Interviewer: The target is a YdhG-like domain-containing protein.

Target sequence: MTNSTMNPKVDEFLSKAKKWKEEYEKLRNIVLDCELTEEFKWMHPCYTFEKKNIVLIHGFKEYCALLFHKGALLQDAHGILIQQTENVQAARQIRFTNVQEIVEMETILKAYIYEAIEIEKAGLELGFL

Starting minibinder: MKLTEEQKKKLIALAIKKMQEDYDIEESEVKEIEKQFEKEFVTVEEGLEAMDFFGIDPKEVGL

Co-folded model of the target and the binder:
């Protein structure tokens, strides 16, 4: 089964979105440019490299986020990763309140995604490093 | 290593509570979400990743 581009469950998720629809669509296009497999996990679009979760697109009440599952390991050269709560050890978020913010950050987001892929290739994990 | 049934039930309940607090899910969706999480939260590793995502302290589920 070829899962090279568009996942139908993500298509359905986007078609039903009432809030953040434009933001979800732009984020999806950015992430699909990055050699990741599109899956639907945790009721949200989730993107994997070699079956490991890399990023997830998630809407919240006050913002839309691109979540990096091992975001704590990124260098965060632009200082834009947010820890949602003190209980979240590895995951980090980049938060948006409109689609223009996402458009303006496309190159930065891709750089973060490629770094996250390199972290998985290297086998790095939080808690033992 | 697999989550026990008790750990899985507790994790799912906590995850749904976090989803209800953080974004709009309808009560009619809760049962479908529970069924999906039962398929997704099987191993201890999967549970720990989910707890990190939802901001759940592993001690709350006995890990």
């Amino acid at each position: 089964m070829t899962n090279s581009t568009m996942n139908p469950k993500v298509d359905e998720f986007l078609s039903k979105a009432k809030k953040w629809k434009e933001e979800y669509e732009k984020l999806r296009n950015i992430v699909l440019d990055c050699e990741l497999t599109e899956e639907f996990k945790w009721m949200h679009p989730c993107y994997t490299f070699e079956k490991k979760n890399i990023v997830l697109i998630h809407g919240f009440k006050e913002y839309c986020a691109l979540l990096f599952h091992k975001g704590a390991l990124l260098q965060d050269a632009h200082g834009i990763l947010i820890q949602q709560t003190e209980n979240v050890q590895a995951a980090r978020q980049i938060r948006f309140t409109n689609v223009q913010e996402i458009v303006e950050m496309e190159t930065i987001l891709k750089a973060y995604i490629y770094e996250a892929i390199e972290i998985e290739k290297a086998g790095l994990e939080l808690g033992f490093l | 290593m697999k989550l026990t049934e008790e750990q899985k039930k507790k994790l799912i309940a906590l995850a749904i509570k976090k989803m209800q607090e953080d974004y709009d899910i309808e009560e009619s969706e809760v049962k479908e979400i529970e069924k999906q999480f039962e398929k997704e939260f099987v191993t201890v590793e999967e549970g720990l990743e989910a707890m990190d995502f939802f901001g759940i302290d592993p001690k709350e589920v006995g890990l």

All structures here are modeled, so every effect on binding is a prediction rather than a measurement.

Trial 1 makes E49M/D52F in the binder. E49 touches target W42, N53 and H69, hydrogen-bonding to N53, while D52 bonds to the target backbone at Q89, A90 and A91. What happens?

Designer: The pair is computed to be unfavorable, and the starting design remains the parent. The variant cannot be placed reliably, plausibly because neither hydrophobic replacement can make those bonds.

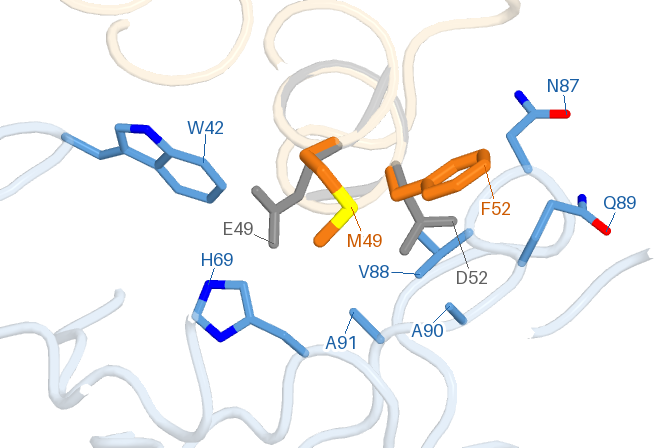
E49M/D52F overlaid on the parent's pose near target W42 and Q89, with old side chains gray, new ones orange and target residues blue. Only one of the repeated predictions is pictured each time, with dashes for its possible hydrogen bonds; the text follows the consensus of the predictions, so the two can differ.

Interviewer: Trial 2 is Y23W/E45I. Y23 rests against target H44, H58 and F60, and E45 forms a salt bridge with target K52.

Designer: That is computed to be neutral, so the parent stays. W23 keeps the histidines but loses F60, and I45 makes no lasting contact, suggesting the salt bridge contributes little.

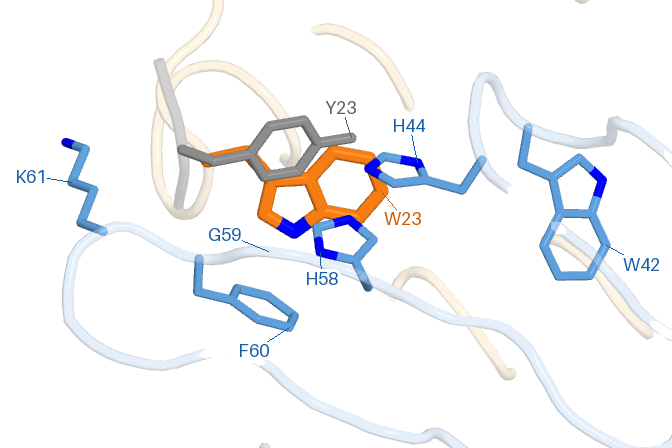
Y23W beside target H44, H58 and F60.

Interviewer: What about F53V in trial 3? This phenylalanine, in the third helix, meets target W42, L56, H58 and L67.

Designer: It is computed to be favorable and becomes the parent. Valine keeps only W42 and L56, while binder F37 gains target M43 and binder D52 gains target A91. Some other contacts lapse, but a smaller side chain may let the helix settle better.

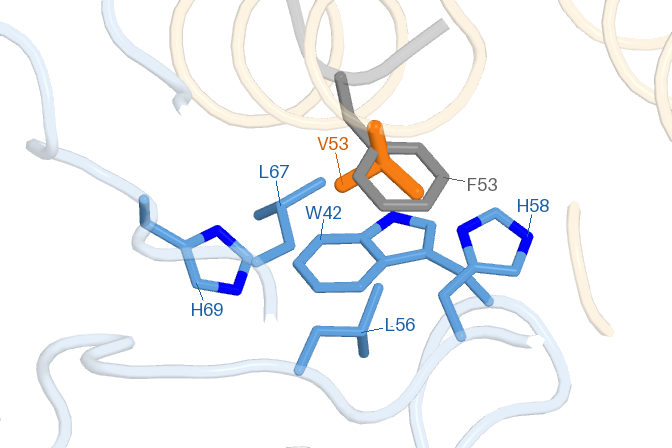
F53V among target W42, L56, H58 and L67.

Interviewer: Trial 4 tries E49H/P58M. E49 hydrogen-bonds to target N53, and loop residue P58 grazes target N87 and Q89.

Designer: The result is computed to be unfavorable. H49 keeps the bond and adds target W42, and M58 leans on target Q89, so the contacts don't explain the setback.

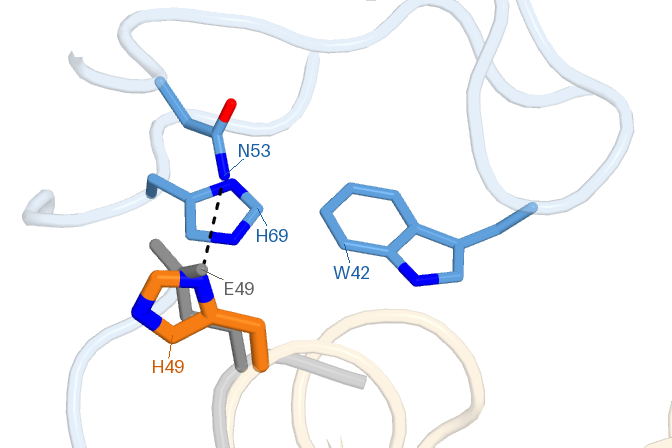
E49H near target W42, N53 and H69.

Interviewer: Trial 5 is D24A/I25D, at loop positions with no stable target contact.

Designer: Together they are computed to be favorable, and both join the parent. A24 touches target K19 and forms a backbone hydrogen bond with target G59. D25 bonds to the backbone of target K18 and K19, and binder E27 gains a salt bridge to K18. Moving the acid along probably suits this lysine-bearing loop, though neither mutation can be credited alone.

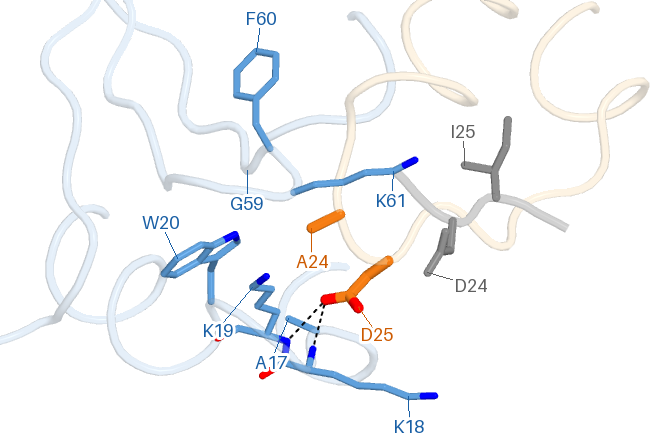
D24A/I25D near target K18, K19 and G59, with the old binder overlaid on the new pose.

Interviewer: Trial 6 brings Y23F/E27M. Y23 now hydrogen-bonds to target H58 and touches H44 and F60, while E27 has that salt bridge.

Designer: The effect is computed to be neutral, and neither is kept. F23 lies against target F13 and H44, and M27 has no steady partner. Both polar interactions seem dispensable.

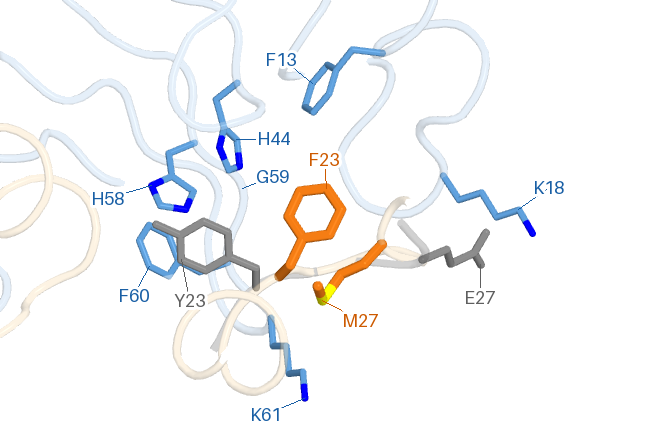
Y23F/E27M with target F13, K18, H44 and H58.

Interviewer: And trial 7, E45S/V53I? E45 has no regular contact now, and V53 sits on target W42 and L56.

Designer: This is also computed to be neutral, leaving the parent unchanged. S45 stays unengaged, and I53 trades target L56 for H69. The site apparently accepts either branched side chain.

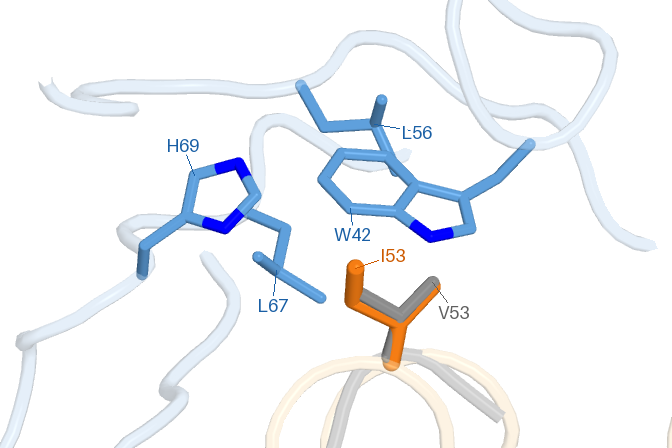
V53I near target W42, L56 and H69.

Interviewer: Trial 8 puts Q20W/E21W in the first helix. Q20 brushes target K61, and E21 makes a backbone hydrogen bond to it.

Designer: That is computed to be strongly unfavorable. W20 finds no stable contact, while W21 spreads over target K19, W20 and G59 through K61. Binder D22 loses target F60 and K61, so the added bulk may displace a more useful arrangement.

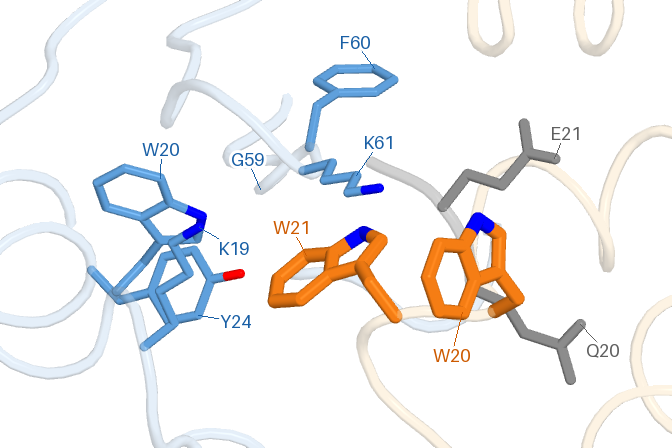
Q20W/E21W near target W20, F60 and K61, with the old binder overlaid on the new pose.

Interviewer: Trial 9 is E21P/D52N. E21 has that bond to target K61, and D52 bonds to the target backbone from Q89 to A91.

Designer: The combination is computed to be strongly unfavorable. P21 disengages, binder D22 again loses its contacts, and N52 only touches target V88. Proline may distort the first helix, but the two effects aren't separated.

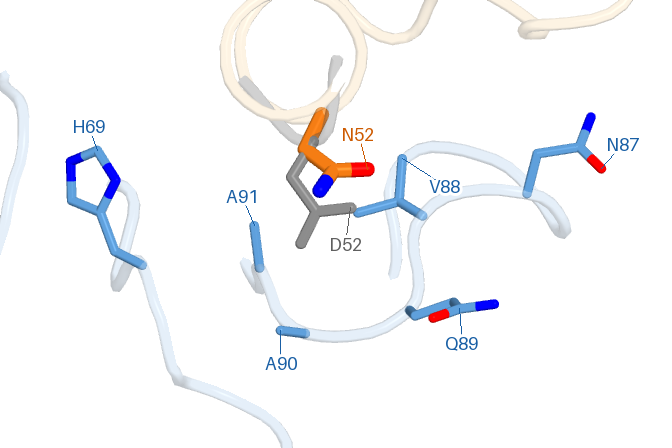
D52N beside target V88 through A91.

Interviewer: Trial 10 makes E40W alone. From the second helix, E40 lies against target K41 and hydrogen-bonds to the backbone of target W42.

Designer: This mutation is computed to be unfavorable by a large margin. Tryptophan still touches K41 but loses the bond, which suggests the site needs glutamate's hydrogen-bond acceptor more than bulk.

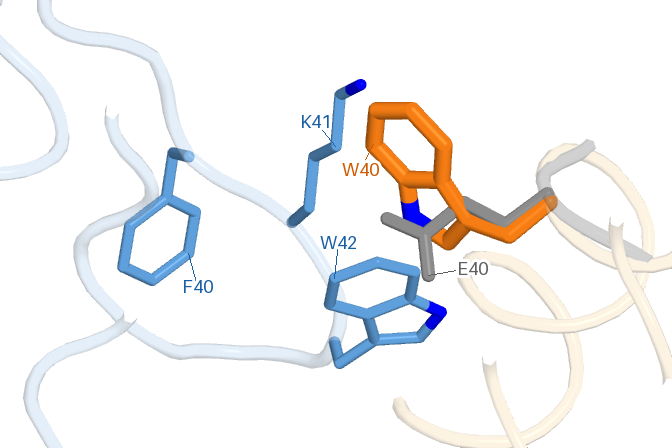
E40W by target F40, K41 and W42.

Interviewer: Trial 11 pairs A50F/D52F. A50 skims target W42, and D52 holds the backbone of the target's Q89 loop.

Designer: They are computed to be strongly unfavorable. F50 reaches W42, but F52 only grazes target V88, Q89 and L129. Losing the aspartate's hydrogen bonds is a likely cause, although binder D25 also lets go of target K18.

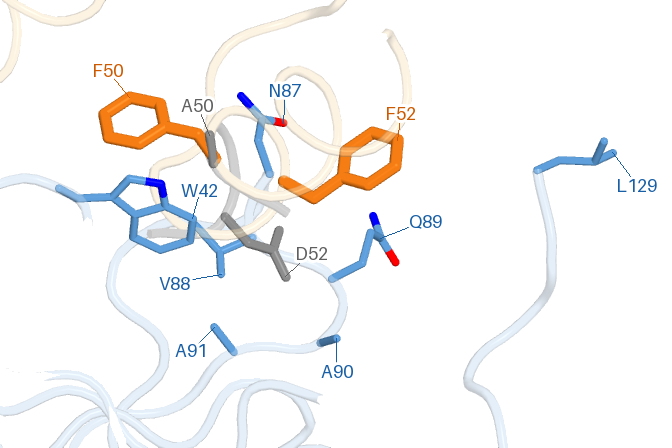
A50F/D52F with target W42, V88, Q89 and L129.

Interviewer: Trial 12 is A50F/D57N. A50 again starts at the edge of target W42, and loop residue D57 touches target N87.

Designer: Here the outcome is computed to be neutral, so the parent stands. F50 meets W42, and N57 releases N87. With F50 tolerated here, D52F looks like the main problem in the previous trial.

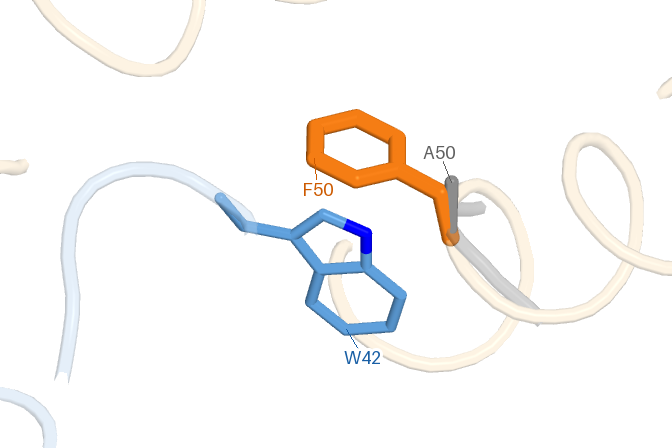
A50F next to target W42.

Interviewer: What does D22P do in trial 13? D22 contacts target F60 and shares a backbone-to-backbone hydrogen bond with target K61.

Designer: It is computed to be strongly unfavorable. The binder shifts, P22 lands on target F13 and K16, and binder E21 and Y23 lose hydrogen bonds. Proline's rigid ring probably disrupts the backbone shape that fits here.

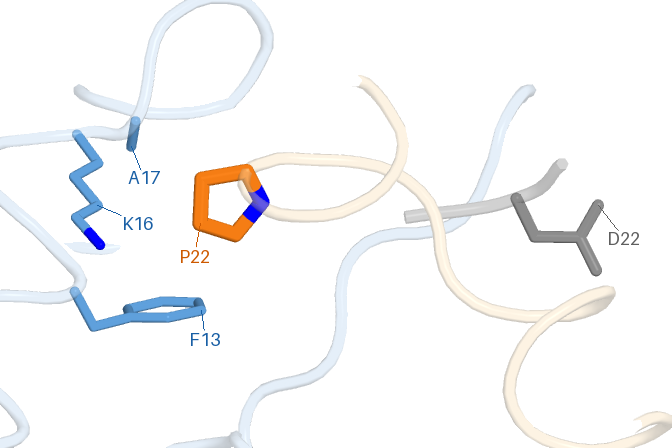
D22P near target F13, K16 and A17, with the old binder overlaid on the new pose.

Interviewer: Trial 14 tests D25Y/V53F. D25 bonds to the backbone of target K18 and K19, and V53 touches target W42 and L56.

Designer: The change is computed to be heavily unfavorable. Y25 loses the lysine loop, while F53 regains target H58 and L67. Trial 3 suggests phenylalanine accounts for some of the cost, and the missing bonds may add to it.

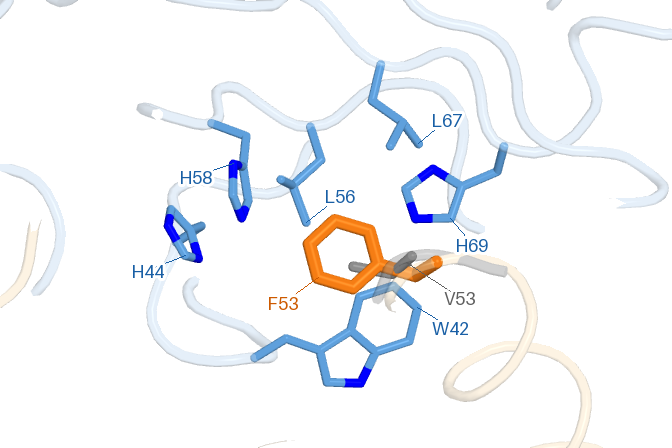
V53F among target W42, L56, H58 and L67.

Interviewer: Trial 15 is A50R/D52S, changing the alanine that skims target W42 and the aspartate bonded to the target's Q89 loop.

Designer: This is computed to be strongly unfavorable, with no dependable placement from which to read contacts. Serine may be too short to replace aspartate, though arginine could also interfere.

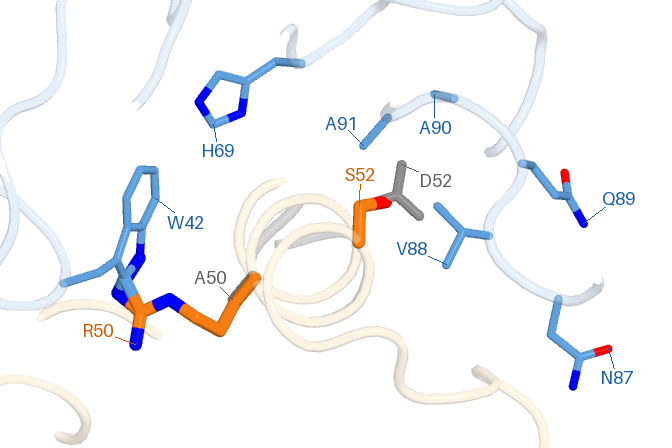
A50R/D52S near target W42 and Q89 through A91.

Interviewer: Trial 16 combines E40A/D52S. Both original acids bond to the target backbone, at W42 and the Q89 loop respectively.

Designer: Replacing them is computed to be strongly unfavorable. A40 has no lasting contact, and S52 merely brushes target Q84, V88, A90 and A91. That fits both acids serving as anchors, without revealing each one's share.

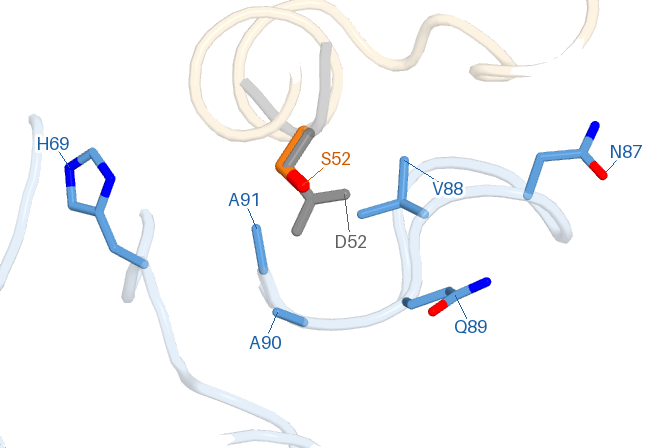
D52S beside target V88, A90 and A91.

Interviewer: How about Q20N/E27D in trial 17? Q20 lightly touches target K61, and E27 pairs with target K18.

Designer: Shortening both is computed to be neutral, and neither carries forward. N20 gains a backbone hydrogen bond to K61, while D27 loses the salt bridge. These effects may be small or may cancel.

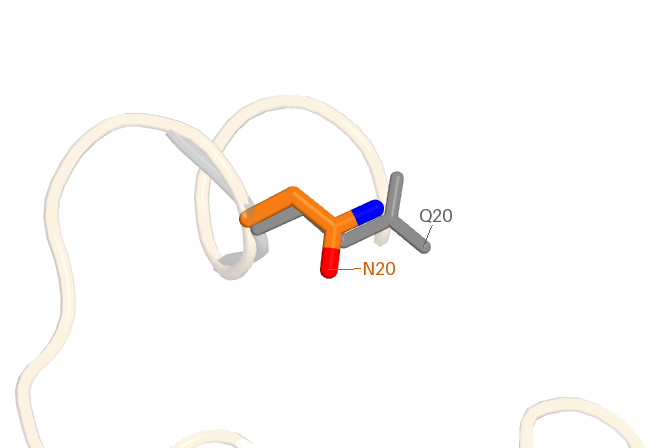
Q20N, with no target residue close enough to be drawn.

Interviewer: Trial 18 is S28E/D52N. Loop residue S28 grazes target M43, and D52 bonds to the backbone of target Q89, A90 and A91.

Designer: The pair is computed to be neutral, so the parent remains. E28 forms a salt bridge with target K16, and N52 keeps the A90 and A91 bonds. An amide can apparently serve here, which points toward proline in trial 9, although the new bridge could be masking a cost.

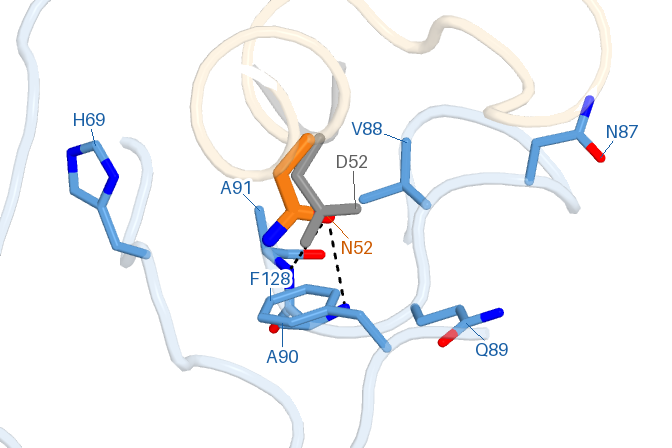
D52N near target Q89, A90 and A91.

Interviewer: Trial 19 makes E29D/D52E. Loop residue E29 has no steady contact, while D52 has those backbone bonds and touches target V88, Q89 and A91.

Designer: This is computed to be favorable and becomes the parent. D29 stays unengaged, and E52 keeps the backbone bonds while resting on V88 and Q89. Glutamate's reach may improve the geometry, but the contacts don't clearly explain the gain, and neither mutation is isolated.

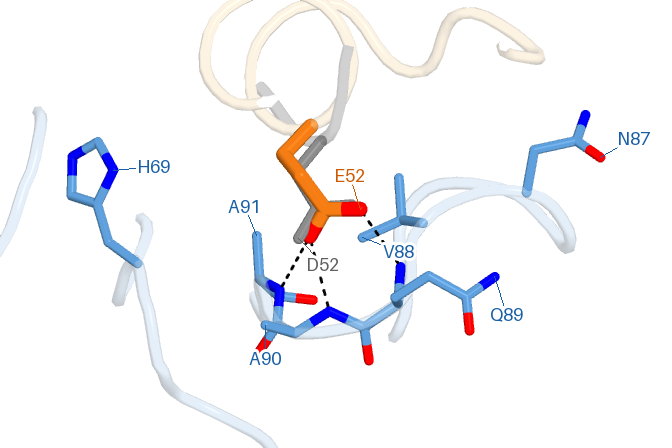
D52E beside target V88 through A91.

Interviewer: Which design is best overall?

Designer: The one carrying D24A/I25D/E29D/D52E/F53V. It is computed to be far more favorable than the start, with a confidently predicted interface.

Final sequence: MKLTEEQKKKLIALAIKKMQEDYADEESDVKEIEKQFEKEFVTVEEGLEAMEVFGIDPKEVGL

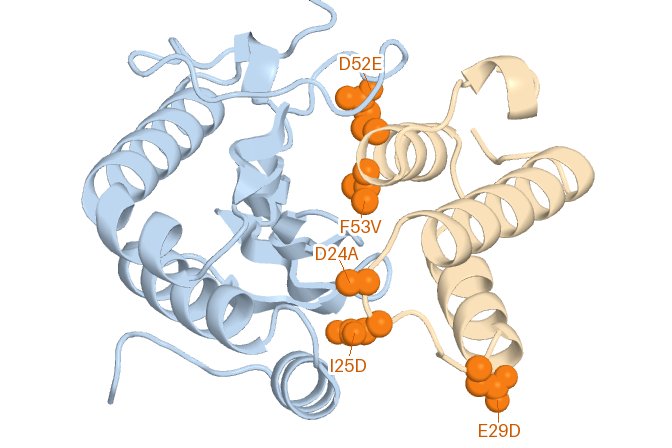
The final complex, with the target pale blue, the binder pale orange and side chains that differ from the start as orange spheres.

Interviewer: What does this target want from a binder?

Designer: The predictions favor acidic side chains that accept hydrogen bonds from the target's backbone: binder D25 at target K18 and K19, binder E40 at target W42, and binder E52 at target Q89 through A91. Aspartate also serves at 52, and asparagine is tolerated in one pairing.

They also favor preserving the backbone bonds from binder E21, D22 and A24 to target G59 and K61, with an aromatic residue at binder position 23 against target H44. Around target W42 and M43, the modeled packing comes largely from hydrophobic binder residues M19, I33, F37, F41 and F54, plus a compact, branched side chain at 53.

On the binder, the predictions argue against proline at 22, tryptophan at 40 and phenylalanine at 53. Paired mutations also cast doubt on proline or tryptophan at 21, tyrosine at 25, and phenylalanine or serine at 52. Extra hydrophobic bulk is not expected to make up for losing hydrogen bonds to the target's backbone.